# Mutating an antibody Fv against an EthD family reductase

The target is an EthD family reductase from a Dehalococcoidia bacterium.

Target sequence: MLTDMKCLFVVMMDIDEDKEADFNRVYDEEHIPILLQVPGVIDAARFKTSTEGAPKYVAIYEVENADVPESDAFREASDIGEWAPKIRPFTKNRSRIIYERI

Starting Fv, numbered sequentially along each chain: VH: QVQLPESGPRLVKPSETLSLTCSVSGELPFHNNISLTWIRQHPGKGLEWIGNIIYGVGTNYSPSLKTRLTISIDTSKNQFYLRLNSATAADTAVYYCARAWVGRLGSEYFDQSIHVWGQGTTVTVSS VL: DIVMTQSPLSLPVTPGEPASISCRSSQSLVSSIGFILLDWYLQKPGQSPQLLIYLASIRFSGVPDRFSGSGSGTYFTLKISRVEAEDVGVYYCMQSLQPSPTFGQGTKVEIK

Here is the predicted structure of the unmutated complex.
């Protein structure tokens, strides 16, 4: 439940239109499942928006604490799969923000 | 989609060099997070990993073959190669080229999940 | 080298029934950062091997959800919740904890 979440890691980005199908497939089929095996990653979901002025895509990770997104395990996991060679070079307007519960 | 056709002679004489070529198709065929790998399967037996090459990083070779084995890459032709010197009848097998992601443990790099396999080519070492 | 031992080596199955294959490693496959470096592959008759499961439990893209992997340390299981005729072939586990990975000897699955 939302009331139980302690810490969120929020990643927003855009992707070139000609890479969008691969971006969504690799993100959902490889990147998220791999990151969910990182110690301290509890859950994840992806969303898109039609709101102008914001990056089109967001990935929200529920994490145990603010150190998890900065861990060696998280970095190594993010490099596994097609994300690093096929997707990451074409991402734009990226932001990575950690939010802690108040 | 990535395809990995193997080519090379099907018959090799004992003591000669077994040489195979793998053509790598697809977008971005070479990357330091992509491992290009050789695996073989002896008649009626299981799978044996032979070695890999990771662009810009290096190679790993099976200890049992290391002294006879060279794996190399030609990025201008989108190919990587297997060279196994001093072939014997024990080298008779189906040879697969394959693609894996790269995993890391400290300073070591390894095959993480061999997700694309060639169709395989049978090599017979016989007089 | 890490030795991978599969059981059973031959598994006759009835379509519609569950099936289970085990794999044991001579040492733990949990990496220093917590990943379980165990893959499962299927080689259908006359075909090249194909990846089914990686990191012990993640299904590769396009693999039906009737396949599941579990385990940690030195003992791992591949389960097929309801076997289909297309699932016949030889199943291999593979460790990738070392730069020279090793495969199990294979489990041949065939219809009774």
């Amino acid at each position: 439940m939302l009331t139980d979440m302690k810490c969120l890691f929020v990643v927003m980005m855009d992707i070139d239109e000609d890479k969008e199908a691969d971006f969504n497939r690799v993100y959902d089929e490889e990147h998220i499942p791999i990151l969910l095996q990182v110690p301290g990653v509890i859950d994840a979901a992806r969303f898109k928006t039609s709101t102008e002025g914001a990056p089109k895509y967001v990935a929200i990770y529920e994490v145990e604490n603010a150190d998890v997104p900065e861990s060696d395990a998280f970095r190594e996991a993010s490099d596994i799969g097609e994300w690093a060679p096929k997707i990451r070079p074409f991402t734009k307007n990226r932001s990575r923000i950690i939010y802690e519960r108040i | 989609q990535v395809q990995l056709p193997e080519s090379g002679p099907r018959l090799v004489k004992p003591s000669e060099t077994l040489s195979l070529t793998c053509s790598v198709s697809g977008e971005l065929p070479f990357h330091n997070n992509i491992s290009l790998t050789w695996i073989r399967q002896h008649p009626g037996k299981g799978l044996e990993w032979i070695g890999n090459i990771i662009y810009g990083v290096g190679t790993n070779y099976s200890p049992s073959l290391k002294t006879r084995l060279t794996i190399s890459i030609d990025t201008s032709k989108n190919q990587f190669y297997l060279r196994l010197n001093s072939a014997t009848a024990a080298d008779t097998a189906v040879y697969y080229c394959a693609r894996a992601w790269v995993g890391r443990l400290g300073s070591e790099y390894f095959d993480q999940s061999i997700h694309v396999w060639g169709q395989g080519t049978t090599v017979t070492v016989s007089s | 080298d890490i030795v991978m031992t599969q059981s059973p080596l031959s598994l006759p199955v009835t379509p519609g029934e569950p099936a289970s294959i085990s794999c044991r490693s001579s040492q733990s496959l949990v990496s220093s950062i917590g990943f379980i470096l165990l893959d499962w592959y299927l080689q259908k008759p006359g075909q090249s091997p194909q990846l089914l499961i990686y990191l012990a439990s993640i299904r590769f893209s396009g693999v039906p959800d009737r396949f599941s992997g579990s385990g940690s340390g030195t003992y791992f299981t591949l389960k097929i919740s309801r076997v289909e005729a297309e699932d016949v072939g030889v199943y291999y586990c593979m460790q990738s904890l070392q730069p020279s990975p090793t495969f199990g000897q294979g489990t041949k699955v065939e219809i009774k």

All structures here are models, so every effect on binding is a prediction rather than a measurement.

## Design 1: VH Q112V

VH Gln112, in CDR-H3, packs against target Ile80. The modelled complex with Q112V is likely tighter than the starting one, and this becomes the working design.

Valine keeps the contact, and a small hydrophobic side chain plausibly suits isoleucine better than a polar amide does. The gain comes even though VH Arg99 loses its salt bridge to target Glu82.

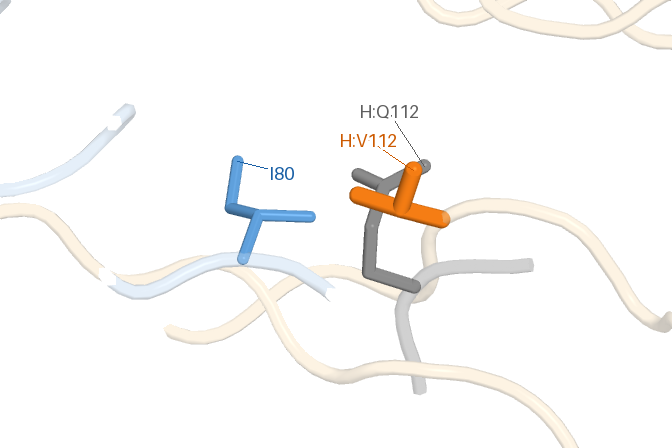
VH Q112V beside target Ile80, with the old side chain gray, the new one orange and target residues blue. Throughout, dashed lines are the polar contacts of just the one model drawn; the text follows the consensus of the predictions, so the two can differ.

## Design 2: VH E27V + V102I + L105I + VL S61R

VH Glu27, Val102 and Leu105 only graze the target, while VL Ser61 in CDR-L2 hydrogen-bonds to target Glu29. Set against the working design, this variant has inferior predicted binding and is dropped.

The VH mutations add no firm contacts of their own. VL Arg61 gives up the hydrogen bond and lies against target Arg25, where charge repulsion may contribute to the loss.

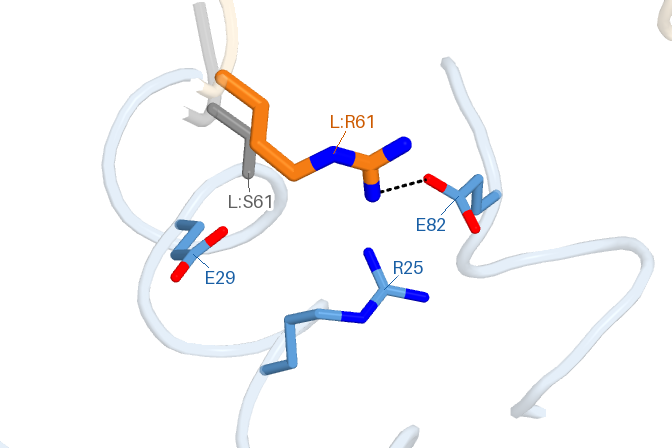
VL S61R with target Arg25, Glu29 and Glu82.

## Design 3: VH L28F + VL Y54R + S57T + S61D

VH Leu28 rests on target Pro85, and the framework residue VL Tyr54 on target Ile34. VL Ser57 and Ser61 hydrogen-bond to target Gln37 and Glu29, respectively. Relative to the working design, predicted affinity is greatly lowered.

VL Arg54 and Asp61 form salt bridges with target Glu30 and Arg25, and VL Thr57 keeps its hydrogen bond. However, Arg54 leaves target Ile34, and Asp61 sits near the like-charged target Glu29. Either could outweigh the new ion pairs.

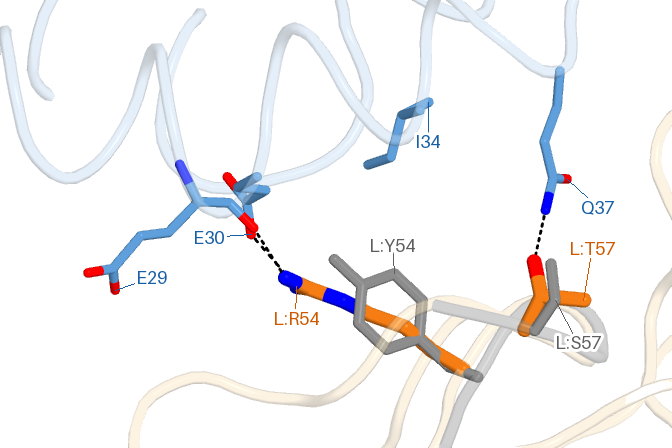
VL Y54R + S57T with target Glu29, Glu30, Ile34 and Gln37.

## Design 4: VL Y54K

Here VL Tyr54, which packs on target Ile34, changes alone. In the model, Y54K probably leaves the Fv binding far less tightly, so tyrosine stays.

Lysine forms a salt bridge with target Glu30 but abandons Ile34, and VL Ser57 and Ile58 lose their contacts with target Gln37. A charge beside this hydrophobic patch may cost more in desolvation and disturbed packing than the salt bridge repays.

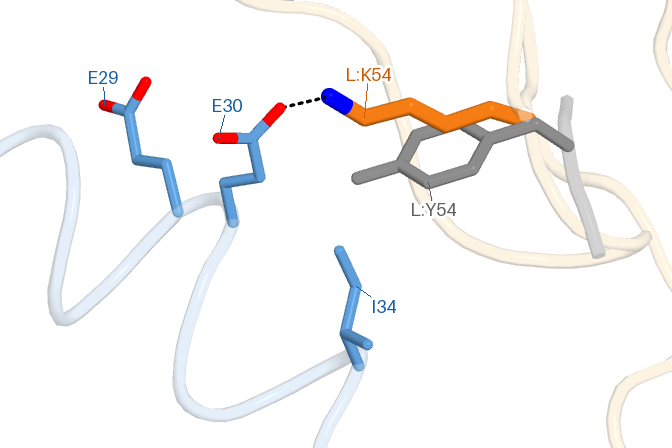
VL Y54K with target Glu29, Glu30 and Ile34.

## Design 5: VH L105I + VL Y54H + L55R

VH Leu105 brushes target Asp72 and Glu76. VL Tyr54 and Leu55 both cover target Ile34, and the Leu55 backbone hydrogen-bonds to target Gln37. These mutations push predicted binding sharply downward.

The variant cannot be placed reliably on the target, so its contacts are unknown. Putting polar side chains on both sides of this hydrophobic contact is a plausible cause.

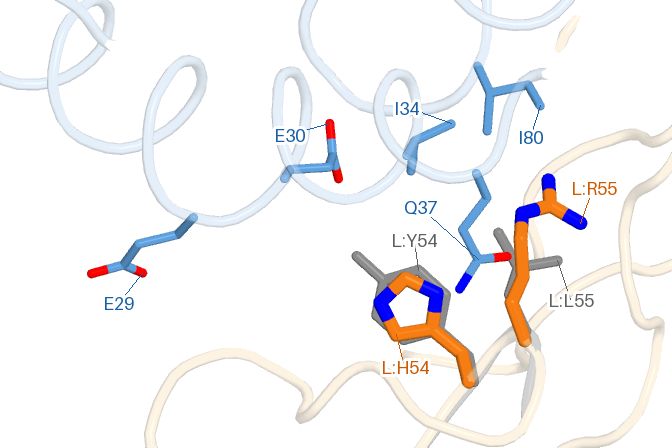
VL L55R + Y54H, overlaid on the working design's pose, with target Glu29, Glu30, Ile34, Gln37 and Ile80.

## Design 6: VH L28F + I34Y + R104K

In CDR-H1, VH Leu28 packs on target Pro85 and VH Ile34 has no steady partner. VH Arg104 skims target Glu76. Predicted affinity for this variant goes up, making it the working design.

VH Tyr34 hydrogen-bonds to target Glu82 and packs against it and Pro85. VH Phe28 only grazes that proline, VH Lys104 leans on target Glu76, and VH Arg99 regains its salt bridge to Glu82. Tyrosine offers a ring for the proline and a hydroxyl for the carboxylate, so it is a likely contributor, though its effect is not isolated.

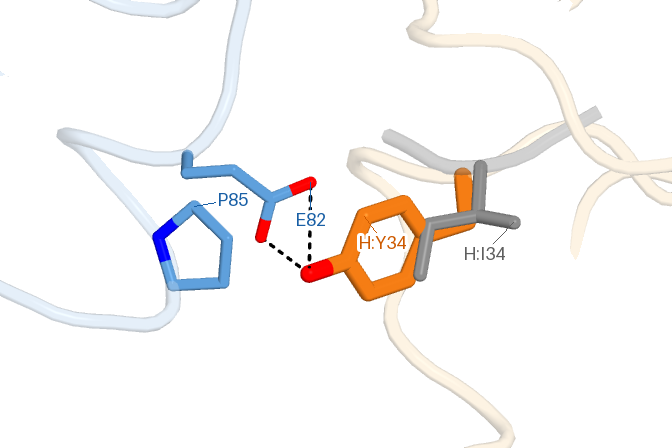
VH I34Y with target Glu82 and Pro85.

## Design 7: VH R99H + W101K + VL S61R

VH Arg99 pairs with target Glu82. VH Trp101 hydrogen-bonds to the same glutamate and spreads over target Glu30, Ile80 and Gly81, while VL Ser61 bonds to target Glu29. The modelled complex with these mutations is likely far looser than with the working design.

No dependable binding mode emerges. Histidine is shorter than arginine and mostly neutral, and lysine lacks the broad indole face, so the hold around target Glu82 may fail.

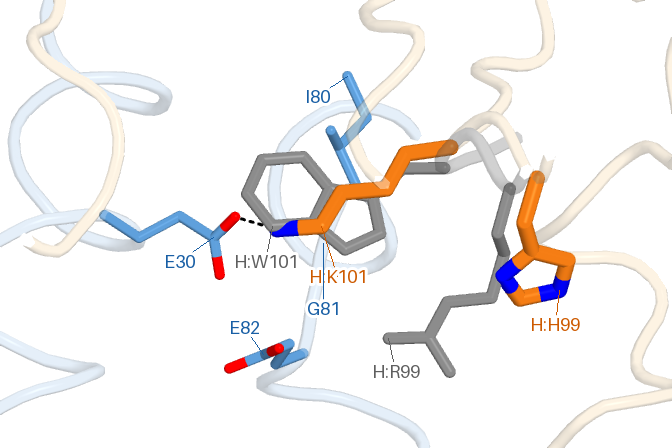
VH W101K + R99H with target Glu30, Ile80, Gly81 and Glu82.

## Design 8: VH Y34I + R99K + W101Y + VL S57R

VH Tyr34, Arg99 and Trp101 converge on target Glu82, and VL Ser57 bonds to target Gln37. Compared with the working design, this variant's computed binding is far inferior.

VH Ile34 and Lys99 make no steady contact, and VL Arg57 scarcely reaches Gln37. VH Tyr101 keeps the Glu82 hydrogen bond but misses target Glu30 and Ile80. Preserving charge or aromaticity may not suffice where reach and shape matter.

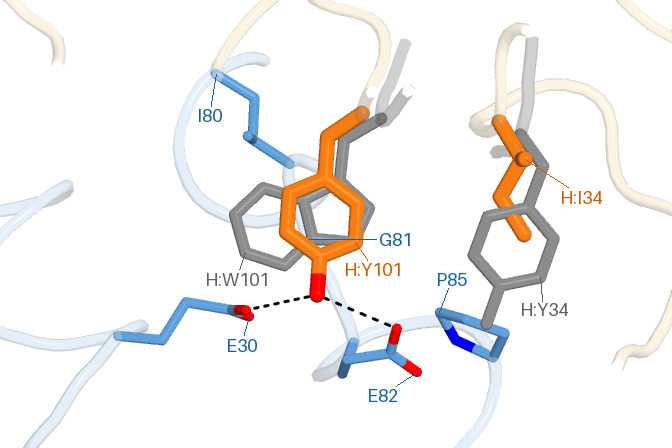
VH W101Y + Y34I with target Glu30, Ile80, Gly81, Glu82 and Pro85.

## Design 9: VH Y34D + G103S + VL G34S

VH Tyr34 engages target Glu82 and Pro85. VH Gly103 lies lightly against target Ile80, and VL Gly34 against target Gln37 and Pro39. Predicted affinity is steeply lowered, and the working design stands.

The serines pack on Ile80 and Pro39, but VH Asp34 loses contact and the VH Arg99 salt bridge disappears. Aspartate probably suits this spot poorly, bringing negative charge toward a glutamate and no ring for the proline.

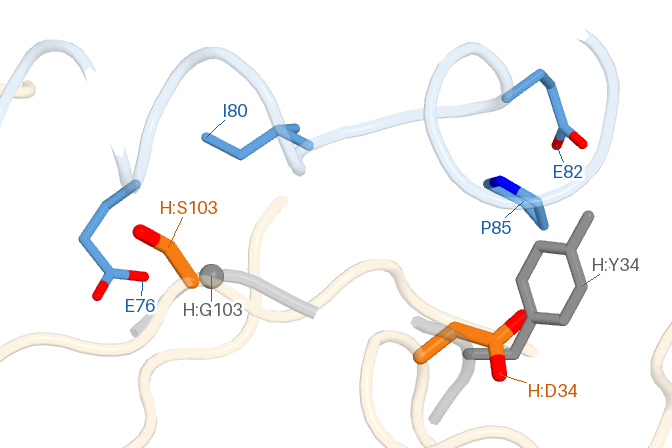
VH Y34D + G103S with target Glu76, Ile80, Glu82 and Pro85.

## Design 10: VH N33F + L36W + L105S + VL I33T

VH Asn33 bonds to the backbone of target Asp79 and touches target Pro85. VH Leu36 and Leu105 have no steady target contact, and VL Ile33 in CDR-L1 packs on target Ala73. The models suggest these mutations leave the Fv binding more tightly, and the variant becomes the working design.

VH Phe33 trades the hydrogen bond for packing across target Asp79, Ala84 and Pro85. VL Thr33 keeps Ala73 and hydrogen-bonds to target Glu76, as does the VH Gly106 backbone. VH Ser105 grazes that glutamate, while VH Trp36 makes no steady contact. Broader packing and neutral donors for Glu76 could both help, but their shares cannot be separated.

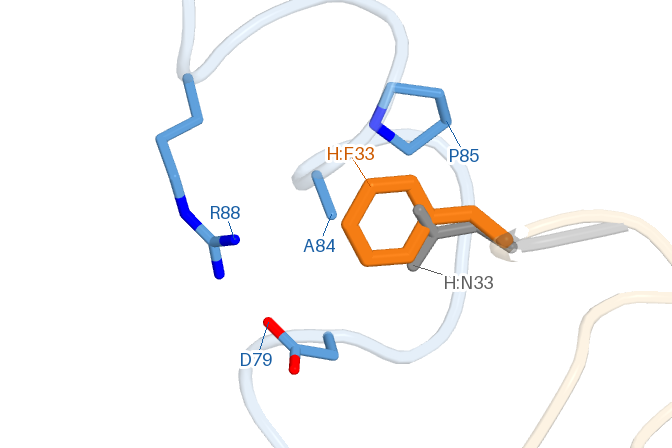
VH N33F with target Asp79, Ala84, Pro85 and Arg88.

## Design 11: VH R99L + V112L + VL S57A

VH Arg99 forms the salt bridge to target Glu82, VH Val112 packs on target Ile80, and VL Ser57 bonds to target Gln37. This combination pushes modelled binding downward and is not kept.

Both polar interactions vanish, which may explain the decline. VH Leu112 still meets Ile80, but VH Trp101 no longer does, perhaps because of crowding.

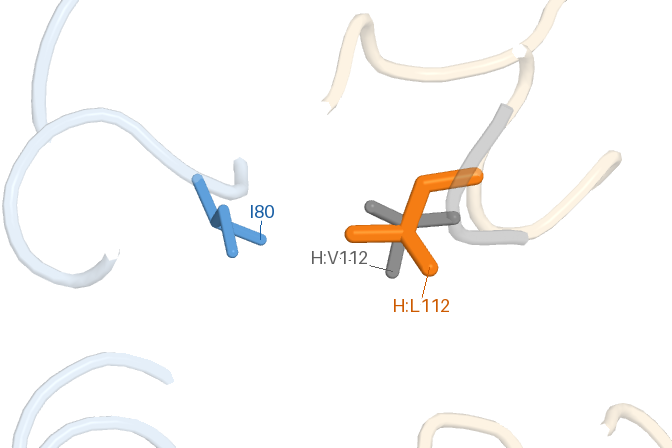
VH V112L beside target Ile80.

## Design 12: VH G106S + VL F35I + Y54L + S57N

The VH Gly106 backbone bonds to target Glu76, and VL Phe35 covers target Glu76, Ala77 and Ile80. VL Tyr54 and Ser57 meet target Ile34 and Gln37. Predicted affinity stays about the same, so the working design is retained.

The Glu76 hydrogen bonds go, VL Ile35 packs only on Ala77, and VL Leu54 has no steady contact. VL Asn57 still bonds to Gln37, and VL Ile36 now packs and forms a backbone hydrogen bond there, possibly compensating. Tyrosine at VL 54 thus appears replaceable, at least in this combination.

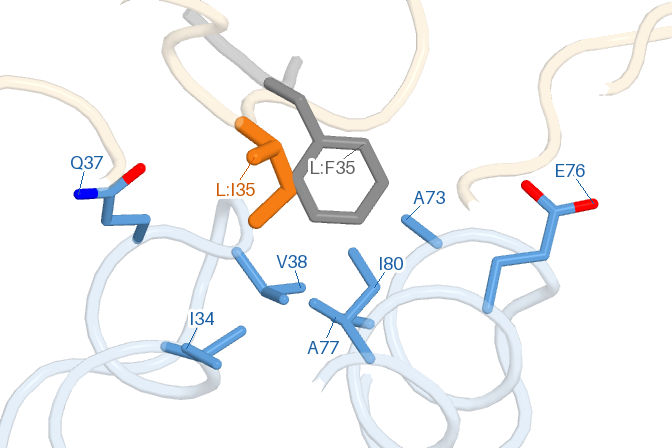
VL F35I with target Ile34, Gln37, Val38, Ala73, Glu76, Ala77 and Ile80.

## Design 13: VH W101L + G106H + VL Y54T

VH Trp101 spans target Glu30 and Ile80 through Glu82, VH Gly106 bonds to target Glu76, and VL Tyr54 touches target Ile34. The resulting complex is predicted to be much looser than with the working design.

Its orientation is too uncertain to assign contacts. Leucine supplies neither tryptophan's flat surface nor its hydrogen-bond donor, a likely problem, although the other mutations may contribute.

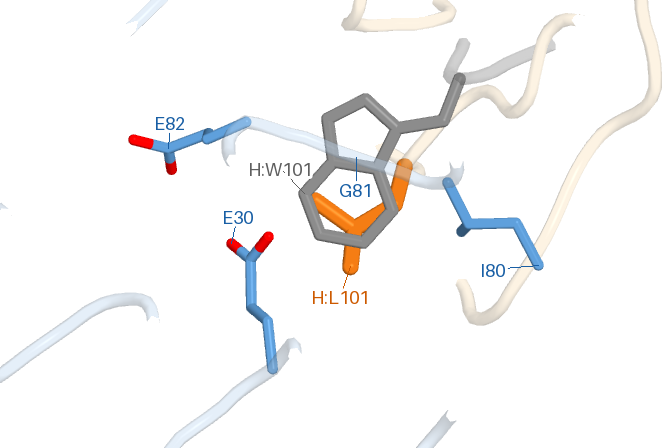
VH W101L with target Glu30, Ile80, Gly81 and Glu82.

## Design 14: VH S105Q + VL T33I + Y54I + I58L

VH Ser105 grazes target Glu76, to which VL Thr33 hydrogen-bonds. VL Tyr54 packs on target Ile34, and VL Ile58 on target Pro33 and Ile34. Against the working design, predicted binding proves inferior.

VL Leu58 extends to target Gln37, but VH Gln105 and VL Ile54 make no steady contact. The Glu76 hydrogen bonds disappear, as in design 12. This time the VL Leu55 backbone bond to Gln37 also goes, which may account for the difference.

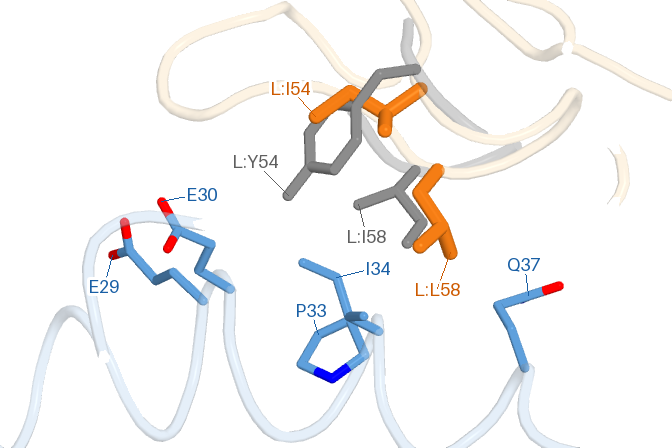
VL I58L + Y54I with target Glu29, Glu30, Pro33, Ile34 and Gln37.

## Design 15: VH Y34I + W101S + VL F35P + I58L

VH Tyr34 and Trp101 hold target Glu82, VL Phe35 covers target Glu76, Ala77 and Ile80, and VL Ile58 lies on target Pro33 and Ile34. Predicted affinity is lowered markedly, and the variant is discarded.

Each replacement keeps only a remnant: VH Ile34 on target Pro85, VH Ser101 on target Gly81, VL Pro35 on Ile80 and VL Leu58 on Pro33. A new salt bridge from VH Glu27 to target Lys19 apparently cannot offset the lost aromatic packing and hydrogen bonds.

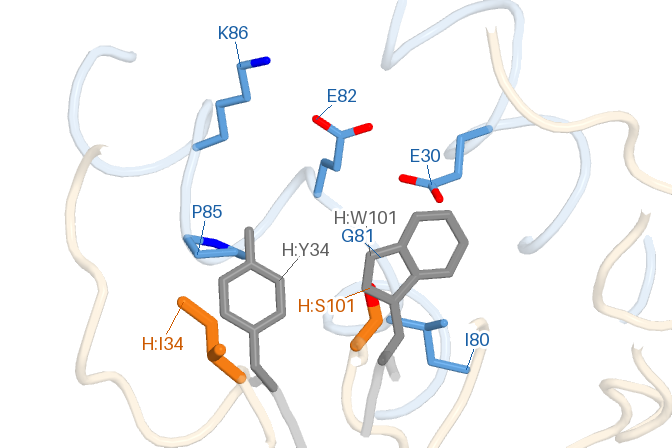
VH W101S + Y34I with target Glu30, Ile80, Gly81, Glu82, Pro85 and Lys86.

## The final design

Design 10 is the best overall, with a confidently modelled interface and predicted binding far better than the start. It carries VH L28F + N33F + I34Y + L36W + R104K + L105S + Q112V + VL I33T.

Final sequence: VH: QVQLPESGPRLVKPSETLSLTCSVSGEFPFHNFYSWTWIRQHPGKGLEWIGNIIYGVGTNYSPSLKTRLTISIDTSKNQFYLRLNSATAADTAVYYCARAWVGKSGSEYFDVSIHVWGQGTTVTVSS VL: DIVMTQSPLSLPVTPGEPASISCRSSQSLVSSTGFILLDWYLQKPGQSPQLLIYLASIRFSGVPDRFSGSGSGTYFTLKISRVEAEDVGVYYCMQSLQPSPTFGQGTKVEIK

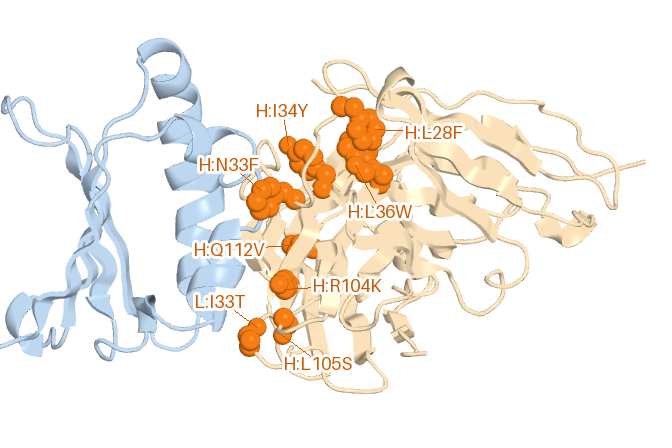
The final complex, with the target pale blue, the Fv pale orange and side chains that differ from the start shown as orange spheres.

## What the predictions favor

Around the target's Ile80 to Pro85 loop, the predictions favor aromatic packing with donors for Glu82: VH Phe33, Tyr34 and Trp101, supported by VH Arg99. Every design replacing Trp101 or Tyr34 fares far worse, though always with other mutations present. Target Ile80 favors a compact hydrophobic residue at VH 112, where valine is the only gain shown in isolation.

Along the target helix bearing Pro33 and Ile34, the models favor uncharged packing from VL Tyr54, Leu55 and Ile58, with small polar residues at VL 57 and 61 for target Gln37 and Glu29. Near target Glu76, VL Thr33, VL Phe35 and the VH Gly106 backbone are useful but appear more negotiable.

The predictions argue against positive charge at VL 54, even when it gains a salt bridge. With less certainty, they also disfavor charge at VL 61, an acid at VH 34, and shrinking the aromatics that surround target Glu82.